Side-chain recognition between a nanobody and a Rhodococcus SHOCT domain-containing protein

Target, a SHOCT domain-containing protein from Rhodococcus: MSTVRATPDNEIAARLAAEFEGHIPKYRIEAVIAGCFADLRGIPAPDLPELGERLARQRLLDLIVRGQDMAIRAREAQLAAQHATDQYIRQVTGGSADDQIADAKALHESGAITAAEFEQLEARALEQKTLRRGEIPSR

Starting binder, a nanobody (VHH): QVQLVESGGALVQPGGSLRLSCAASGFTLSTAIIRWYRQAPGKEREWVAGMLYGVGFTSYEDSVKGRFTISRDDARNTVYLQMNSLKPEDTAVYYCNVAFGREYWGQGTQVTVSS

A model of the two together, with the target as the first chain:
């Protein structure tokens, strides 16, 4: 009948699942372990299971750190984009209405703002132009 | 694109020394397994040395122990093989191999030990 396979990977997977509880699901840990032992093929080492577990632990730690770095960079990019948009809007609302409309049109044509955002900026600039000419709002 | 480029192979006298380099591009050597192989004319490719990055393990084929040393420079993404006390039987094309989910091979660099 079939032979029983030695499964040091199961014991390693259990230890690493406990160590990384709440960070990495067990099925991904098992995939990392399998990849480590596949990569170790052909290396003559007396303590291959111990070395494979140490390598897997380092790869799992690297996955966590890389994921955190990517999330931080995405948040920083989002904040930088908001800042650049805010800064440009402040600049254009400080100029003449015609300048503000031209600047908003350039932003829309470049894809930096939507059509709805352009219309909102245009309407604001025209409102300020009316007030600057000293016209009294009709009722 | 991932590439491994070996360099440092030369003609050298018996007893001499060489340092081979393996520069990785398009790939970071972080938790990769790094190996050196060699192939002499008319022979099969044989394993020479290995390094498990991050766990401090190195291993060497018996005939090169004490003469060859594998090391790395993480800032340059480069692996080295320092070869001392070279013998004519060390004459071969030396290949860098990196394993991280896949195996990557360099083009090889020729080492010739002859008077």
């Amino acid at each position: 009948m079939s032979t029983v396979r030695a499964t040091p990977d199961n014991e390693i997977a259990a230890r690493l699942a406990a160590e990384f509880e709440g960070h990495i699901p067990k099925y991904r840990i098992e995939a990392v372990i399998a990849g480590c032992f596949a990569d170790l093929r052909g290396i003559p080492a007396p303590d291959l299971p111990e070395l494979g577990e140490r390598l897997a632990r380092q790869r799992l730690l690297d996955l966590i750190v890389r994921g955190q770095d990517m999330a931080i960079r995405a948040r920083e990019a989002q904040l930088a984009a908001q800042h650049a948009t805010d800064q440009y809007i402040r600049q254009v609302t400080g100029g003449s209405a015609d300048d503000q409309i031209a600047d908003a049109k350039a932003l829309h044509e470049s894809g930096a703002i939507t059509a709805a955002e352009f219309e909102q900026l245009e309407a604001r600039a025209l409102e300020q132009k009316t007030l600057r000419r000293g016209e009294i709002p009709s009722r | 694109q991932v590439q491994l480029v070996e360099s440092g192979g030369a003609l050298v006298q018996p007893g001499g020394s060489l340092r081979l380099s393996c520069a990785a591009s398009g790939f970071t050597l972080s938790t990769a397994i790094i190996r050196w192989y060699r192939q002499a004319p008319g022979k099969e490719r044989e394993w020479v040395a290995g390094m498990l990055y991050g766990v401090g393990f190195t291993s060497y084929e018996d005939s090169v122990k004490g003469r060859f040393t594998i090391s790395r420079d993480d800032a340059r993404n480069t692996v080295y093989l320092q070869m001392n006390s070279l013998k004519p039987e060390d004459t071969a094309v030396y290949y860098c191999n990196v394993a991280f989910g896949r195996e990557y091979w360099g083009q090889g660099t020729q080492v010739t030990v002859s008077s």

Residues are numbered sequentially along each chain, without an antibody numbering scheme. Nothing was measured: all structures and effects on binding were computed.

The site on the target comprised the helical residues A38 to L40, L51, R54, L55, Q58, R59, D62 and R66, and the loop residues R41 and I43 to A45. It offered a nonpolar patch, including L40, I43, L51 and L55, amid charged and polar groups. The starting binder covered this patch with I33 of CDR1 and L52 and F57 of CDR2, while its framework W47 lay against target P44. Binder T31, R35, V55, S59 and G101 made hydrogen bonds. Each mutant was built on the best design so far, the incumbent, and compared with it.

1. T31I replaced a CDR1 threonine that lay against target Q58 and R59 and made a backbone hydrogen bond to R59. Predicted binding was essentially unchanged, and the mutation was not kept. Isoleucine preserved both interactions with R59 and touched target D62 in place of Q58. A backbone bond needs no particular side chain, which may explain the tolerance.

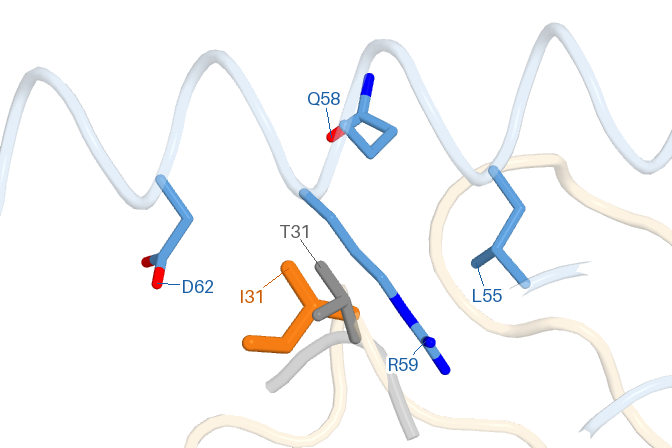
T31I near target L55, Q58, R59 and D62, with the old side chain gray, the new one orange and target residues blue. Here and below, any dashes link polar atoms that lie close in one sampled model; the description keeps to bonds found in a majority of the models.

2. A32Y/F57L enlarged a CDR1 alanine that only grazed target R59 and removed a CDR2 ring that rested on target A45 and L51. Predicted affinity decreased, and the pair was dropped. The mutant could not be placed reliably on the target. Crowding by tyrosine or loss of the ring might have been responsible.

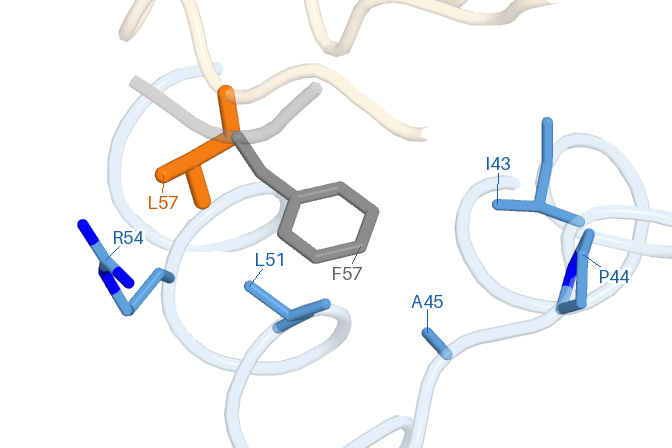
F57L, laid onto the earlier design's pose, with target I43, P44, A45, L51 and R54.

3. F57S alone exchanged that ring, the partner of target A45 and L51, for a small polar group. This mutant was expected to be a weaker binder and was set aside. Its binding geometry was uncertain, but serine would presumably leave the nonpolar surface poorly covered.

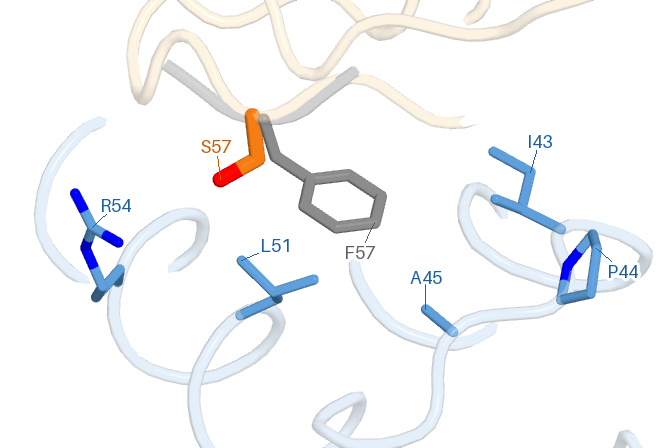
F57S with target I43, P44, A45, L51 and R54.

4. F57M offered the same two target residues a flexible, nonpolar side chain. Predicted binding was reduced, so F57 stayed. Again no dependable arrangement emerged. Together with the leucine and serine mutants, this suggested that hydrophobicity alone was insufficient and that the broad, rigid ring mattered.

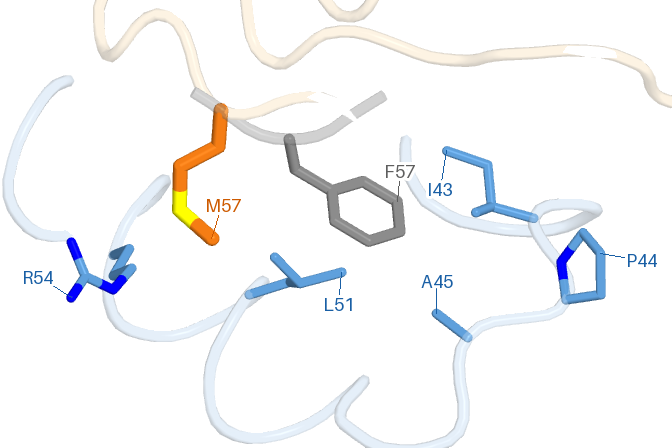
F57M with target I43, P44, A45, L51 and R54.

5. A99V added two methyl groups to a CDR3 residue in contact with target D39. Predicted affinity hardly moved, and alanine was retained. Valine still met D39, although binder R35 lost its hydrogen bond to the D39 backbone. Extra hydrocarbon probably had little to gain beside a carboxylate.

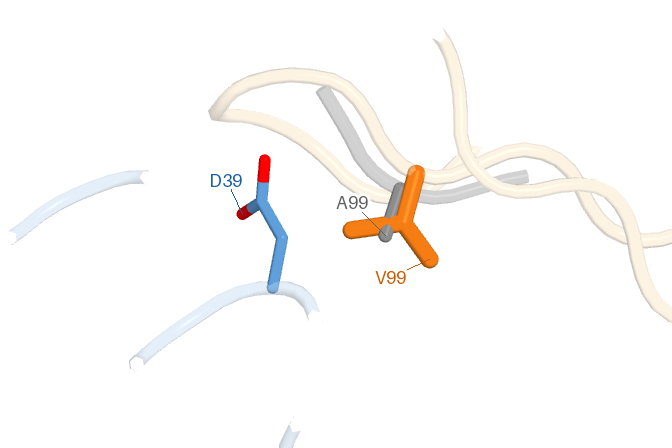
A99V beside target D39.

6. V55L lengthened a CDR2 residue that leaned on target R54 and formed a backbone hydrogen bond with it. The mutant was level with the incumbent by the score and was not adopted. The leucine touched R54 and reached target L55, but the hydrogen bond disappeared. Gain and loss may have cancelled.

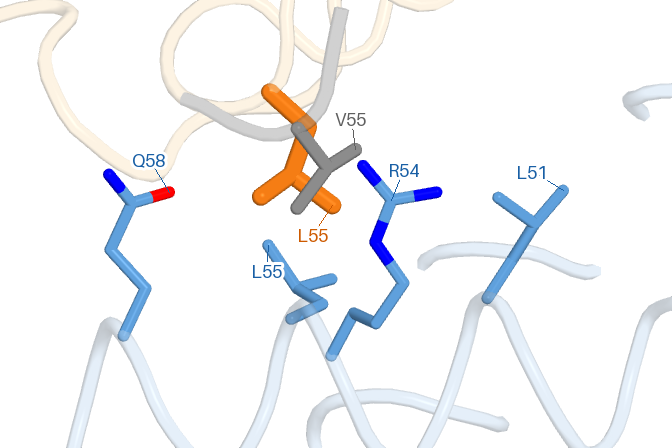
Binder V55L with target L51, R54, L55 and Q58.

7. L52W put a large aromatic group in CDR2, where leucine had contacted target L40 and L51. Predicted binding stayed about the same, and the incumbent stood. Tryptophan lay against target R54, L55 and Q58 instead. Binder R35 lost contact with target I43, and binder V55 its bond to R54, so the new packing may merely have repaid what it displaced.

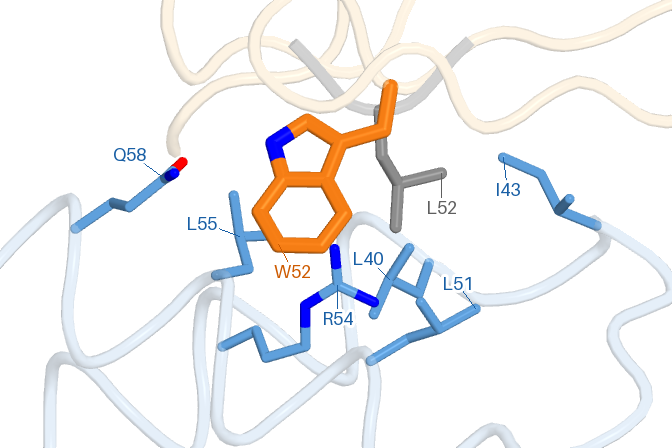
L52W with target L40, I43, L51, R54, L55 and Q58.

8. I33L/A99G moved the branch point of a side chain touching target D39, L40, I43 and L55, and removed the CDR3 methyl group next to D39. The pair was inferior by the score and was discarded. No trustworthy complex was obtained. A poorly fitting leucine and a more flexible CDR3 were both plausible causes.

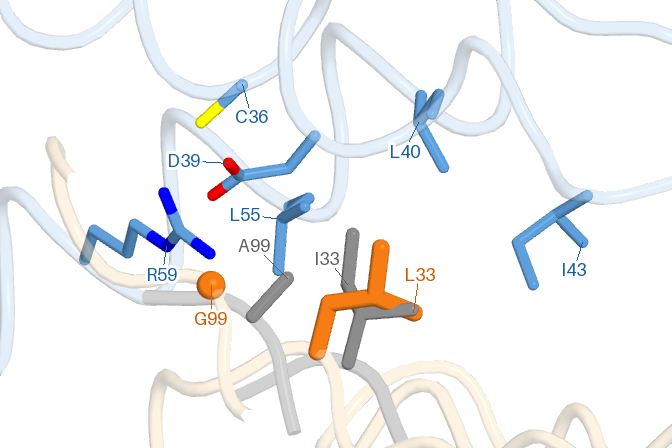
I33L/A99G with target C36, D39, L40, I43, L55 and R59.

9. T31S trimmed a methyl group from the threonine beside target Q58 and R59. There was no appreciable change in predicted affinity, and threonine remained. Serine kept the R59 interactions and hydrogen-bonded to target D62, but left Q58. Elsewhere, binder F57 gained target P46 and binder R35 lost target I43. The new bond may have added little because water competes for such polar groups.

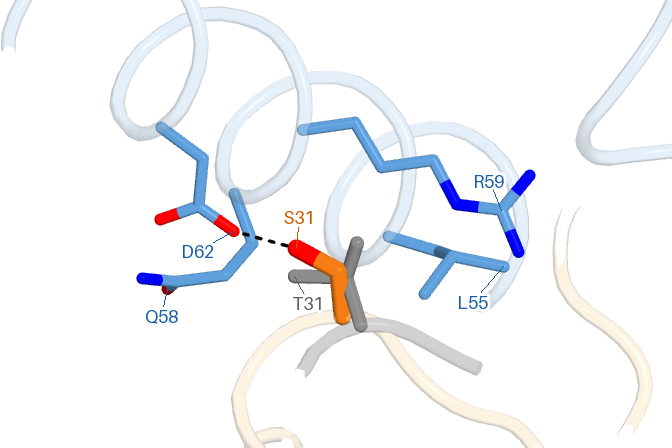
T31S with target L55, Q58, R59 and D62.

10. S30D placed a negative charge at a CDR1 position in marginal contact with target D62 and R66. Predicted affinity decreased, and serine was kept. The mutant's placement was unresolved, but repulsion from D62 may have outweighed any attraction to R66.

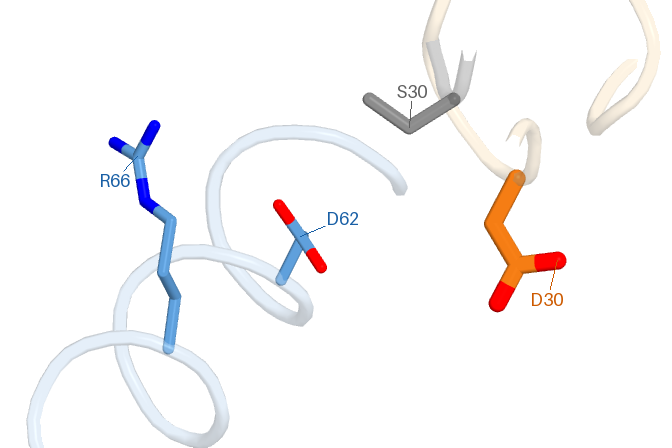
S30D with target D62 and R66.

11. A99S/G101D altered two CDR3 neighbours of target D39: the alanine touched it, and the glycine made a backbone hydrogen bond to it. The result was expected to be a weaker binder and was not carried forward. Its contacts could not be assigned with confidence. Repulsion between the new aspartate and D39 was a reasonable explanation, though neither mutation was tested alone.

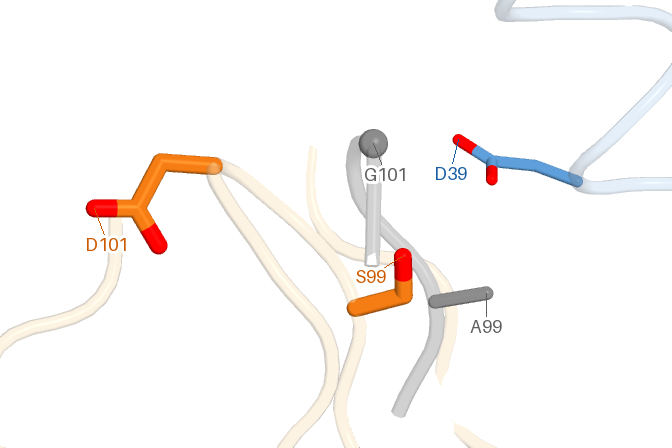
A99S/G101D beside target D39.

12. I33V removed one carbon from the isoleucine that contacted target D39, L40, I43 and L55. Predicted affinity increased greatly, and this mutant became the incumbent. Valine held the first three contacts and gave up target L55, which binder L52 now reached. The smaller side chain, still branched at its β-carbon, probably let CDR1 and CDR2 settle together on the nonpolar patch.

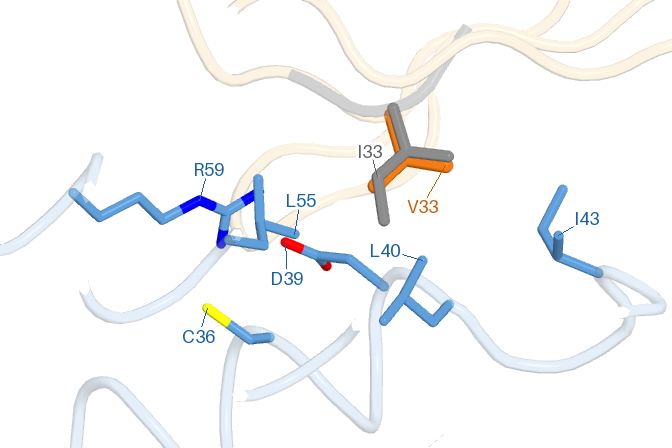
I33V with target C36, D39, L40, I43, L55 and R59.

13. V55Y, made on the I33V background, replaced a valine that now touched target Q58 as well as R54, its backbone hydrogen-bond partner. Predicted binding was reduced, and valine stayed. Tyrosine kept only the packing against R54. Since leucine had earlier lost the same bond without penalty, the ring's bulk or its lack of a compensating contact was the likelier difficulty.

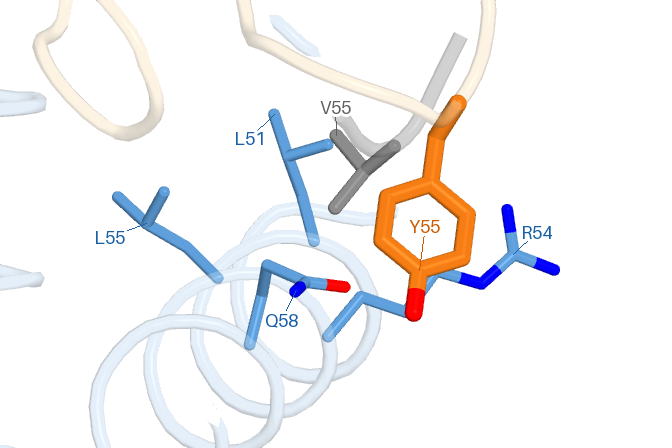
Binder V55Y with target L51, R54, L55 and Q58.

14. L52I reshaped the CDR2 side chain lying on target L40, L51 and L55. The mutant was superior by the score, and L52I joined I33V in the incumbent. Isoleucine retained L51 and L55 but not L40. Binder F57 gained target I43, while binder S59 lost its hydrogen bond to the backbone of target P44. Better seating of the neighbouring ring may have outweighed these losses.

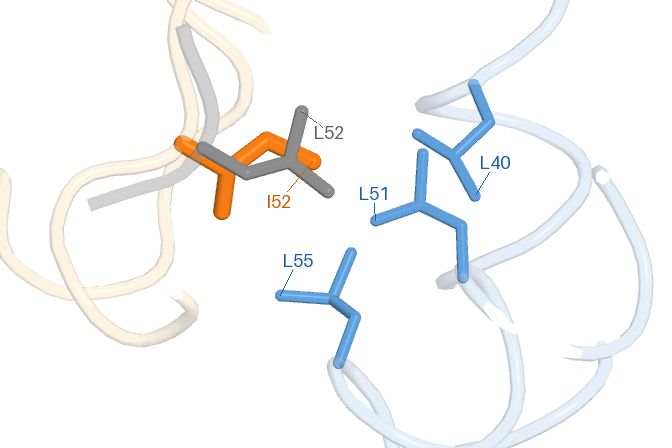
L52I with target L40, L51 and L55.

15. G54A/A99R added a methyl group to a CDR2 glycine that scarcely reached target Q58, and a positive charge where alanine met target D39. Predicted binding was improved, and both mutations were carried forward. A54 rested against Q58 and R99 against D39. Binder S59 regained its bond to target P44, while binder V33 and R35 lost contact with target I43. Either the added packing or charge attraction could have helped, but no salt bridge was modelled and the two effects were not separated.

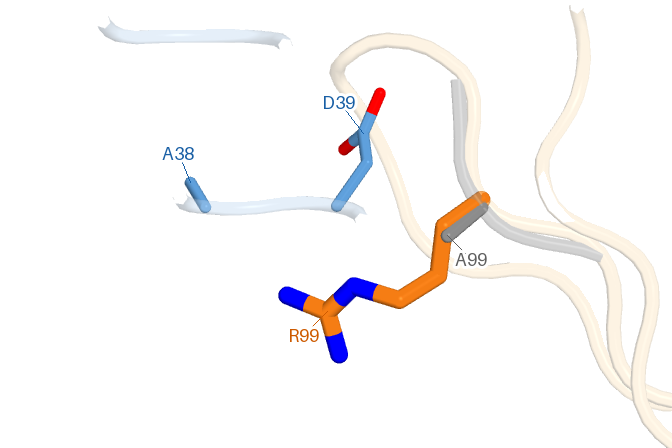
A99R with target A38 and D39.

16. T31I/F100D changed two partners of target R59: the threonine, which also touched Q58, and a CDR3 phenylalanine. Predicted affinity was about the same, leaving the incumbent in place. I31 again kept R59 and traded Q58 for D62, whereas D100 only brushed target D39 and R59. Binder R35, I52 and F57 gained target I43, L40 and P46, respectively, but F57 left I43 and binder V55 lost its bond to target R54. These scattered shifts may have balanced out.

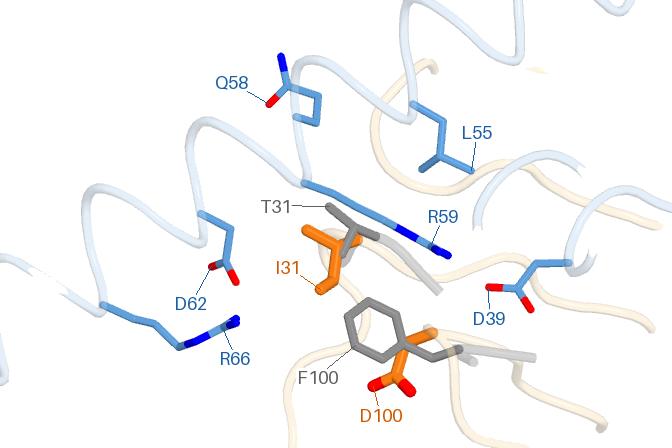
T31I/F100D with target D39, L55, Q58, R59, D62 and R66.

The best design was I33V/L52I/G54A/A99R. It was expected to be a far stronger binder than the starting nanobody, and its interface was modelled with confidence.

Final sequence: QVQLVESGGALVQPGGSLRLSCAASGFTLSTAVIRWYRQAPGKEREWVAGMIYAVGFTSYEDSVKGRFTISRDDARNTVYLQMNSLKPEDTAVYYCNVRFGREYWGQGTQVTVSS

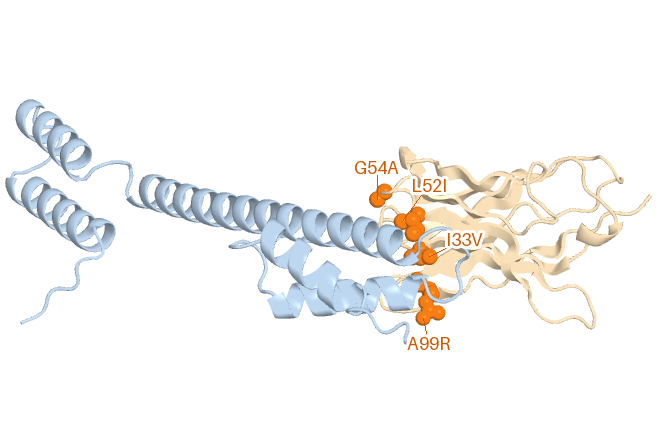
The final complex, with the target pale blue, the binder pale orange and side chains that differ from the start as orange spheres.

The predictions favored closely fitted nonpolar side chains over the target's hydrophobic patch: valine at binder position 33 against target D39 and L40, isoleucine at 52 against L51 and L55, and phenylalanine at 57 against I43, A45 and L51. Shape appeared to count for more than bulk. Binder A54 beside target Q58 and binder R99 beside target D39 were favored as a pair.

Around this core, binder W47 covered target P44, and the hydrogen bonds relied on main-chain atoms. They joined binder T31 to target R59, V55 to R54, S59 to P44, G101 to D39, and R35 to D39 and R41. Binder position 31 accepted threonine, serine or isoleucine, and F100 was replaceable, at least alongside T31I. The predictions disfavored removing the ring at binder position 57, placing tyrosine at 55 or placing aspartate at 30. They also argued against I33L/A99G and A99S/G101D, without showing which member of either pair was responsible.